Side-chain replacements in a minibinder against a bacterial four helix bundle protein

The binder covers a mostly helical surface of its target, a bacterial four helix bundle protein. Isoleucines and a phenylalanine form a nonpolar patch there, bordered by lysines, glutamates, a short loop and the target's N-terminal tail. Every structure and binding effect described here is computed, and none has been measured.

Target sequence: MKTANVVKDKSLAFGVRIVRMVRHLLKDSTYAEHPIFAQILKSGTSIGANIREAEHAESIDDFKHKLKIALKEANETLYWLEILFRSNYVSEKEYESMICDCTEINKILVSIINTLNKKSK

Starting binder: SEESEESEEEEEELNRKFELANELFEKLLDKYEQRPNGSKSLLQGIMSLYISIMFAVRDMPVEEVEEFFSEFDEETLDELIEELEQ

Modelled complex:
Amino acid sequence: MKTANVVKDKSLAFGVRIVRMVRHLLKDSTYAEHPIFAQILKSGTSIGANIREAEHAESIDDFKHKLKIALKEANETLYWLEILFRSNYVSEKEYESMICDCTEINKILVSIINTLNKKSK
Amino acid sequence: SEESEESEEEEEELNRKFELANELFEKLLDKYEQRPNGSKSLLQGIMSLYISIMFAVRDMPVEEVEEFFSEFDEETLDELIEELEQ
């Protein structure tokens, strides 16, 4: 396996991107009062948080459960990103980049969960 | 369309890479479940490695992934289990 000496944690990097995006949106005082900004901040940062909790799972079922929570947060984040884009809060370029990052994580979570579902019957 | 064909080909390669990683971890989890008094430390080591490997293979050429996973036999799996227990 080609492993860089750097641990790649794309879920943390994505969470940081979400924080930076929301901070930028909030610079306008009218944006600070939009509940959508709060929703995507919460869901987008929770993806990595739940993946980190899964690494401390006490059982295979607990691991799967934590990853399902992370997947729920990823799916919610994809929805909020689309809302922000179609409401003209973010550019198409940033939207496509953020969707790409979130979808990458989503696919990994789905793949692991599907494998664990087959194993448990 | 050509865009649909490129996306489908990329998805097939990604699925192949995930399949290889998932097969390894199914075997590791089977070994974990067969152990009397299963260790939480070993489980957490396996889970952490599973996540790390899934993120890593995404960025690797499928041929390199195939070569890497072709090296895992029963002895190599046992050695990995021993290292994760530390």

In the starting model, binder helix 2 lays M47, Y50, I51, M54 and F55 across target I51, F63, I105, I108 and I112. Helix 1 runs along the target from K107 to K119, and helix 3 reaches target M1 through F68. Each mutant is made from the baseline, the best design so far, and compared with it. Replacements always refer to the binder.

Mutant 1. F18Y+N22Q+M47N+F68R is predicted to destabilize the complex. On helix 1, Y18 keeps target S111 but loses K107 and I108, while Q22 hydrogen bonds to target T115 and no longer to S111. N47 sets a polar amide against target F63, probably a poorer partner for the ring than methionine, and R68 leaves target M1. The starting design remains the baseline.

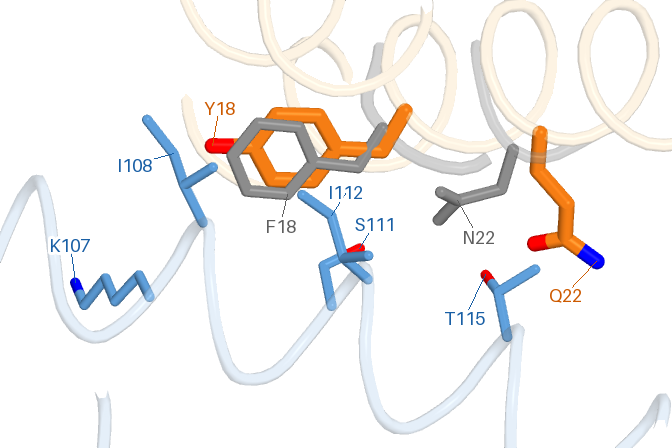
N22Q and F18Y near target K107, I108, S111 and T115, with old side chains in gray, new ones in orange and target residues in blue. Each close-up shows one of several predicted models, with close polar atoms joined by dashes; some don't hold up in repeat predictions, and the text doesn't count them.

Mutant 2. E26G+D30N+I51L+M54E scores far below the baseline. The binder cannot be placed reliably, so only the old contacts offer clues. M54 rests on target I108 and I112, where a glutamate would likely bury a charge. D30N removes the charge that pairs with target K119, and glycine at 26 may loosen helix 1.

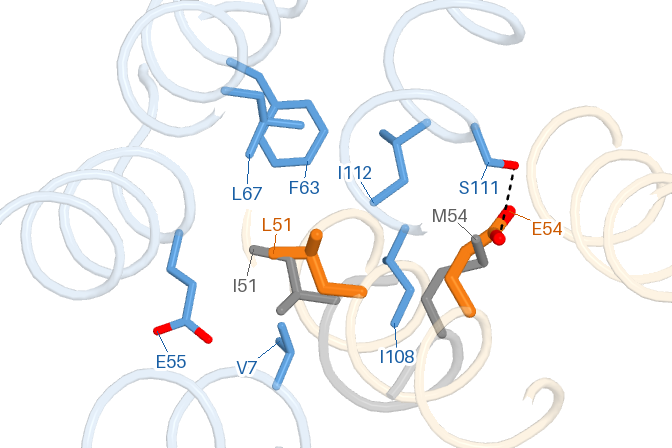
I51L and M54E with target E55, F63, I108 and I112.

Mutant 3. K27R+M47Q+M54A+M60Q is computed to be strongly unfavorable. Q47 keeps target F63, reaches target I60 and hydrogen bonds to the backbone of target A57. Further along helix 2, the small A54 retains target I112 but not I108. Thinner nonpolar cover may outweigh the new bond. Binder positions 27 and 60 have no lasting target contact before or after.

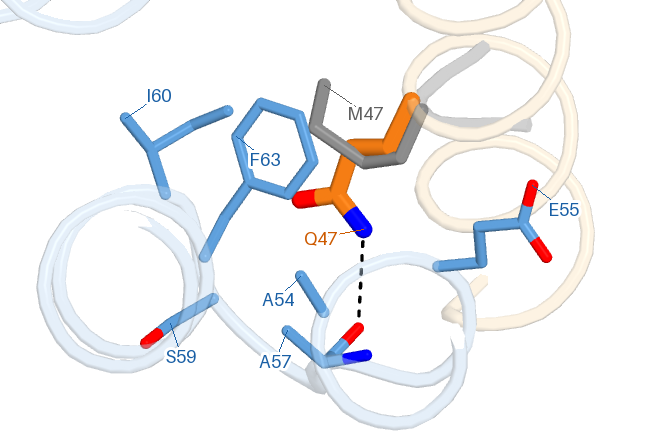
M47Q beside target A57, I60 and F63.

Mutant 4. E11K+M47E+R58M+M60Q is predicted to destabilize the complex greatly, and no dependable binding geometry emerges. A carboxylate at 47 would have to shed water to take methionine's place on target F63, which is one plausible cost. R58M also removes the charge behind a salt bridge to target E104.

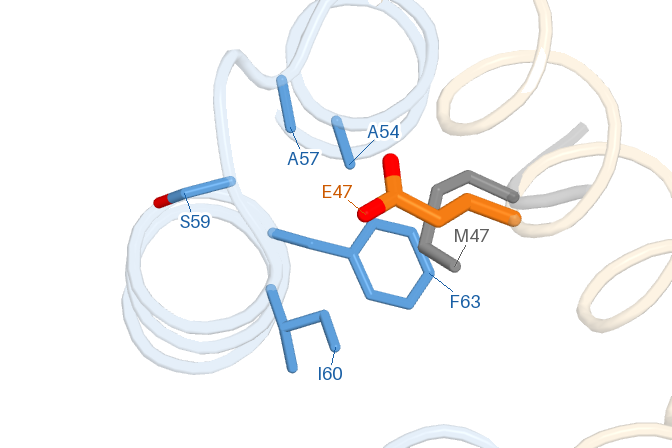
M47E with target A57, S59, I60 and F63.

Mutant 5. E11W+S48N+D59Y+F68I falls far below the baseline in score. At the end of helix 2, the salt bridge from D59 to target K10 gives way to a tyrosine hydrogen bond and packing, and binder F55 loses that lysine. I68 lets go of target M1. W11 gains target K107 and N48 stays on target E55, so the rearrangement around the lysine is a reasonable suspect.

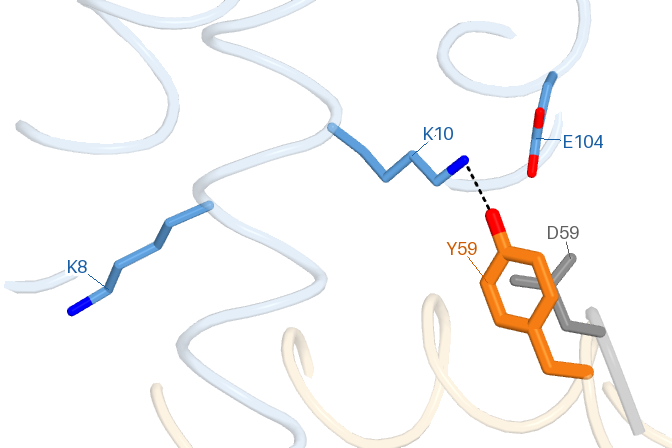
D59Y near target K8, K10 and E104.

Mutant 6. For E26L+L29A+Q44R+F55R, the computed effect is highly unfavorable. F55 lies against target K10, I105 and I108, whereas R55 abandons them for a salt bridge with target D9, probably leaving nonpolar surface uncovered. R44 loses the glutamine's hydrogen bonds to the backbone of target H56 and A57. A29 no longer reaches target I60, although L26 adds contact with target K119.

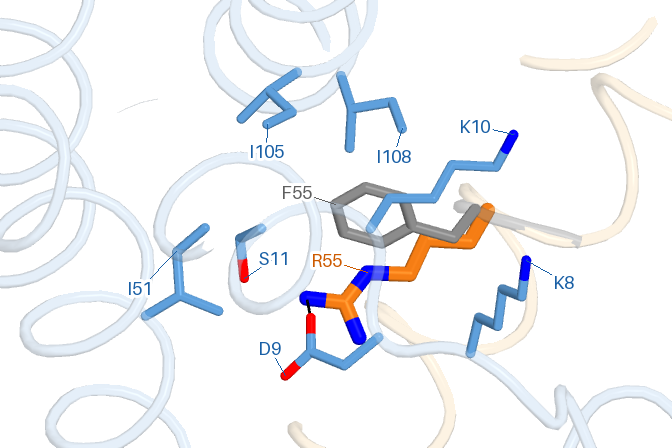
F55R among target D9, K10, I105 and I108.

Mutant 7. F18Q+D30E+K40N+F68Y scores far below the baseline. Two salt bridges disappear, from binder 30 to target K119 and from binder 40 to target E58, even though E30 keeps its charge. Q18 only grazes target K107 and S111, and Y68 is off target M1. Several losses around the rim may be adding up.

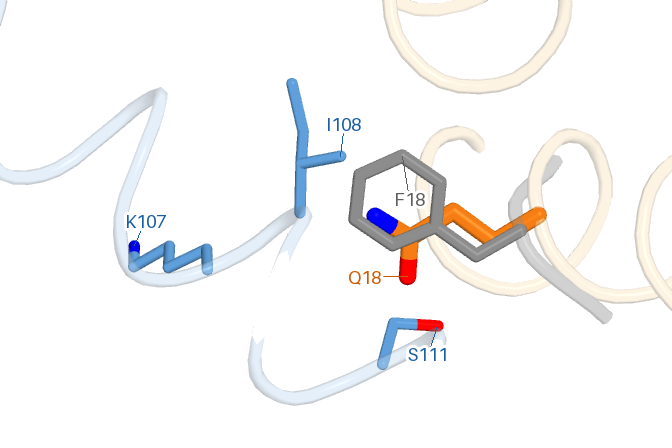
F18Q beside target K107, I108 and S111.

Mutant 8. F18Y+Y50K+R58K+E64N is expected to destabilize the complex severely, and the binder's placement is uncertain. In the baseline, the ring of Y50 spans target F63 and I112. Lysine would bring a charge and a narrower side chain to that nonpolar site, which may matter more than the milder replacements at 18 and 58.

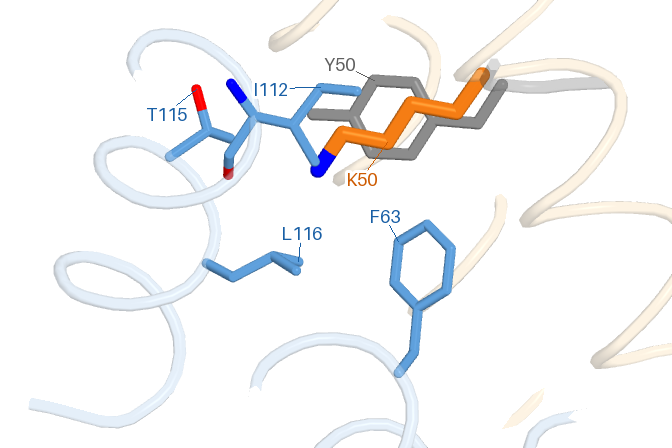
Y50K overlaid on the baseline pose, with target F63, I112, T115 and L116.

Mutant 9. S52E+R58S+M60Y+F68Y is predicted to stabilize the complex. R58 pairs with target E104 but also sits close to the positive target K10. The neutral S58 hydrogen bonds to both, plausibly relieving repulsion. At the target's tail, E52 gains T3, and the binder's loop residue Y60 joins Y68 on target M1. Binder M54 slips off target I108. No replacement can be credited alone, and all four enter the new baseline.

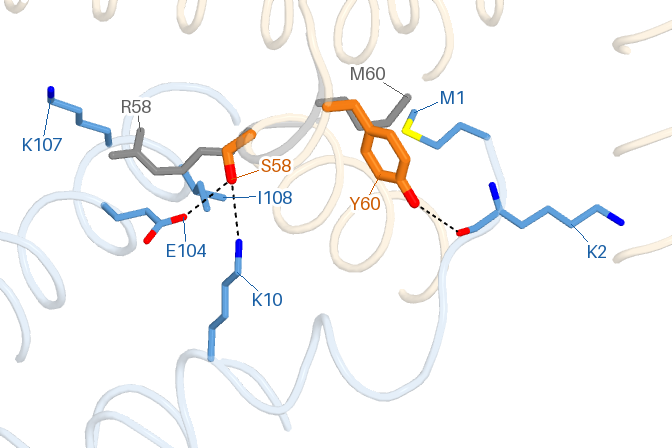
R58S and M60Y with target M1, K2, K10 and E104.

Mutant 10. S4G+F18L+M47F+S58V scores above the new baseline. F47 keeps methionine's contacts with target A57 and F63 and adds S59 and I60, suggesting that a broad ring fills this corner better. V58 trades serine's hydrogen bonds for packing against target K10, E104 and I108, and binder M54 regains target I108. L18 holds only target S111, while G4 has no lasting target contact. All four are carried forward into the baseline.

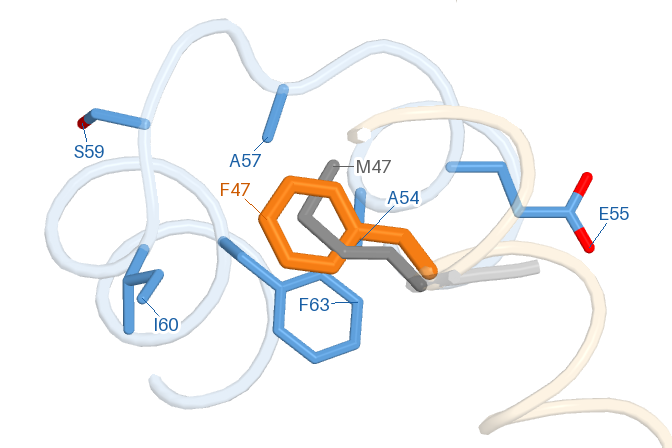
M47F among target A57, S59, I60 and F63.

Mutant 11. N22Q+S48K+Y60W+Y68T is computed to be very unfavorable. In this baseline, Y60 touches target M1 and hydrogen bonds to the backbone of target K2, and W60 does neither. Q22 again loses the bond to target S111, perhaps because its amide reaches too far. K48 gives up serine's contact with target E55 despite their opposite charges.

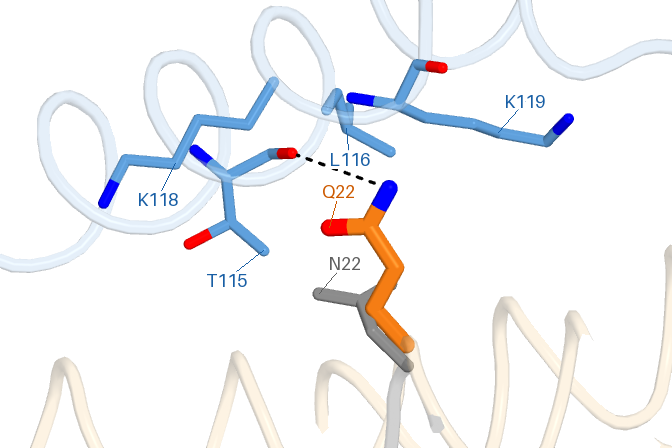
N22Q near target T115, L116 and K119, with the old binder overlaid on the new pose.

Mutant 12. L18A+L29I+E33Q+L43W scores far below the baseline and yields no trustworthy arrangement of the chains. Alanine offers target S111 less surface than L18, and Q33 cannot keep the salt bridge to target K119. I29 and the bulky W43 reshape side chains that meet target I60 and S59, respectively. The cause remains unresolved.

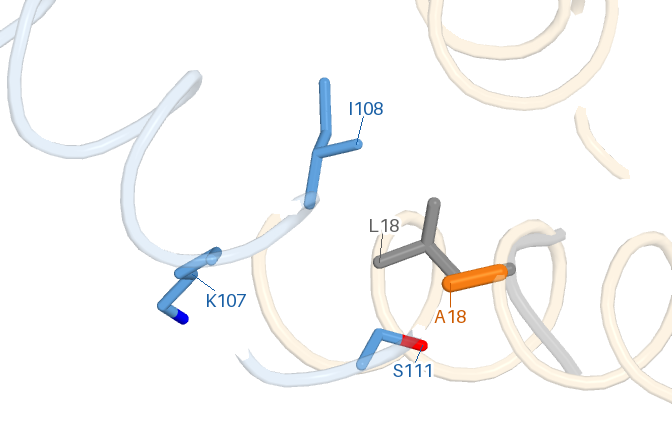
L18A superimposed on the baseline pose, beside target K107, I108 and S111.

Mutant 13. With I51Y+F55Q+A56W+Y68Q, a large destabilization is predicted. The binder shifts on the target. Y51 keeps the isoleucine's partners and adds target K8 and a hydrogen bond to the backbone of target I51. Q55, however, leaves target K10, I51, I105 and I108 for N5 and V6, and binder F47 loses target S59 and I60. The new contacts apparently cannot make up for the disturbed packing along helix 2.

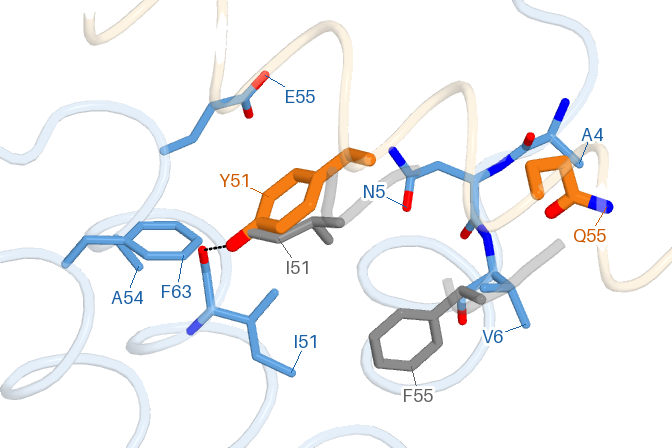
I51Y and F55Q with target N5, V6, I51, E55 and F63.

Mutant 14. E33M+I51R+A56H+Y68F is computed to be strongly unfavorable, with no well-defined bound position. Binder I51 normally sits against target I51, E55 and F63. Arginine could in principle pair with the glutamate, but its length and charge probably fit poorly beside the two nonpolar residues. M33 also forfeits the charge that pairs with target K119.

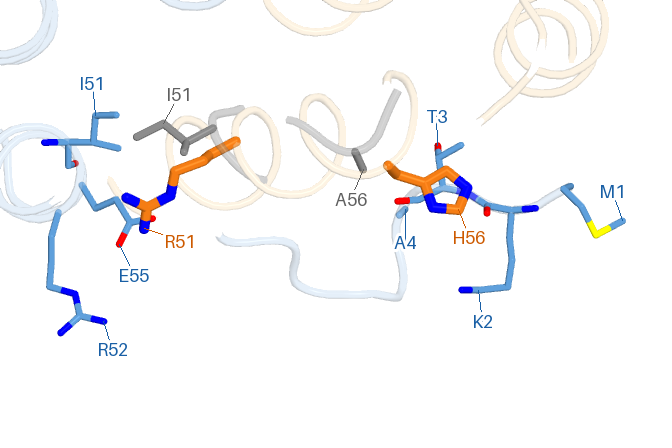
I51R and A56H overlaid on the baseline pose, near target T3, I51 and E55.

Mutant 15. N22F+Q44E+I53L+V58T scores far below the baseline. F22 touches target T115 and K119 but cannot make asparagine's hydrogen bonds. E44 still bonds to target H56, yet loses the backbone bonds to target H56 and A57, perhaps for lack of an amide donor. T58 hydrogen bonds to target K10 but keeps only I108 of valine's packing partners. L53 settles against target T3.

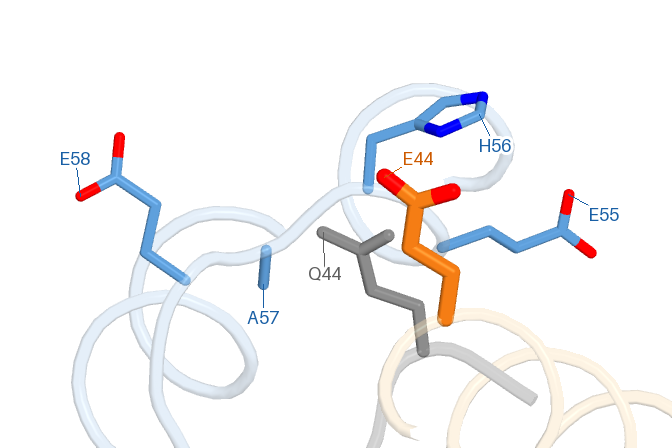
Q44E beside target E55, H56, A57 and E58.

Mutant 16. N22G+F47M+E52D+Y60S is predicted to destabilize the complex. G22 loses the hydrogen bonds to target S111 and T115, M47 gives up target S59, and S60 releases target M1 and K2. Whereas E52 lies against target V7, the shorter D52 puts its charge near target E55, where repulsion is likely. Each replacement could contribute.

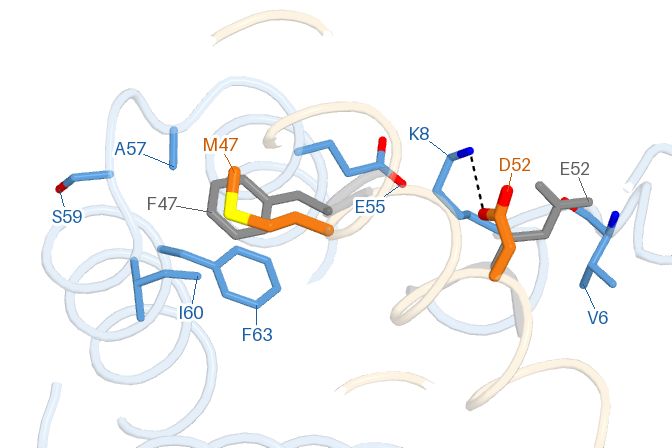
F47M and E52D with target E55, S59, I60 and F63.

Mutant 17. D30E+S48Q+I51K+E52D comes out highly unfavorable in the computation, and its contacts cannot be read with confidence. Lysine at 51, like arginine, would bring a charge against target I51 and F63. D52 may again approach target E55, and E30 may miss target K119 as it does in mutant 7.

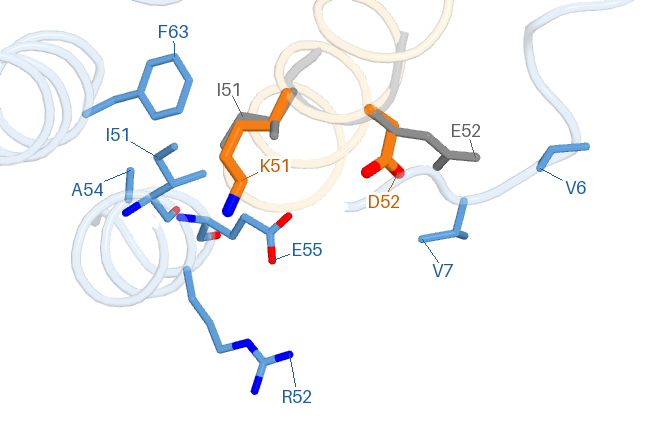
I51K and E52D placed on the baseline pose, with target V7, I51, E55 and F63.

Mutant 18. K40H+L43H+I51V+E64Y scores far below the baseline and has no reliable bound model. Valine is only one carbon smaller than binder I51, so the fit against target I51 and F63 may be sensitive to size. The histidines could equally be responsible, since they replace a salt bridge partner of target E58 and a leucine resting on target S59.

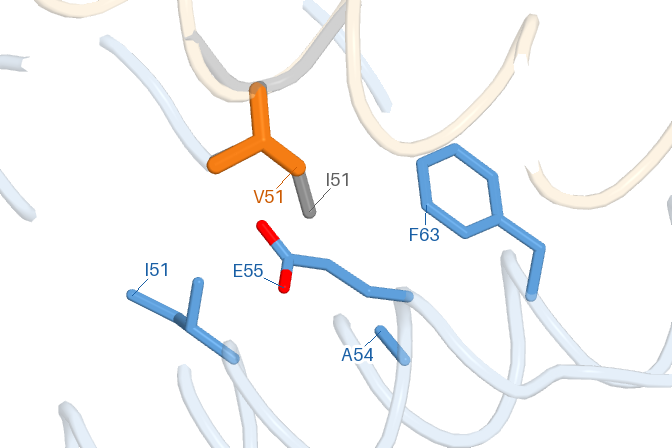
I51V overlaid on the baseline pose, among target I51, A54, E55 and F63.

Mutant 19. N22D+E33V+K40L+E52D is predicted to destabilize the complex greatly, and the binder moves. D22 bonds to target T115 but not S111. V33 and L40 lose the salt bridges to target K119 and E58, while D52 again lies near target E55. Poorer charge matching around the rim is a plausible explanation.

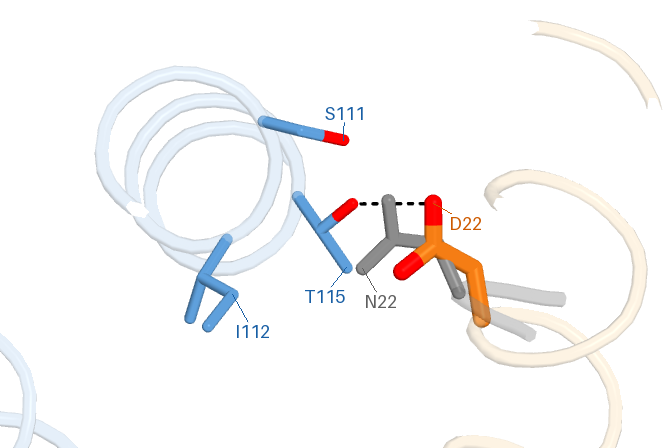
N22D beside target S111, I112 and T115.

The best design is mutant 10, which scores far above the start and has a confidently predicted interface. Relative to the start it carries S4G+F18L+M47F+S52E+R58V+M60Y+F68Y.

Final binder: SEEGEESEEEEEELNRKLELANELFEKLLDKYEQRPNGSKSLLQGIFSLYIEIMFAVVDYPVEEVEEYFSEFDEETLDELIEELEQ

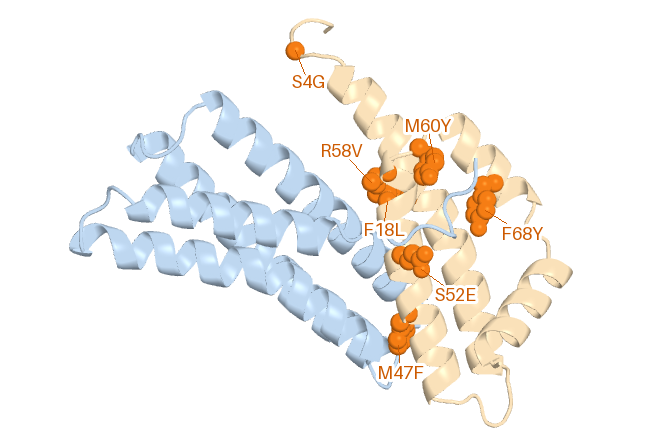
The whole final complex, with the target in pale blue, the binder in pale orange and side chains that differ from the start as orange spheres.

Because the replacements always come in groups, the preferences at single positions are inferences. The predictions favor a continuous nonpolar face on binder helix 2. This means a phenylalanine at 47 against target A57, S59, I60 and F63, a tyrosine at 50 across target F63 and I112, and an isoleucine at 51 against target I51 and F63. Binder M54 and F55 extend the cover over target I105, I108 and I112. At 58, a compact neutral side chain such as valine appears to suit the space between target K10 and E104.

Around that face, the predictions favor polar groups with a particular reach: binder N22 for target S111 and T115, binder Q44 for the backbone of target H56 and A57, and binder E52 and Y60 for the target's N-terminal stretch. They also favor keeping the salt bridges from binder D30 and E33 to target K119, binder K40 to target E58, and binder D59 to target K10. They weigh against charged or amide side chains in the nonpolar face, reshaping position 51, shortening 52 to aspartate, and giving up central packing for a new polar contact.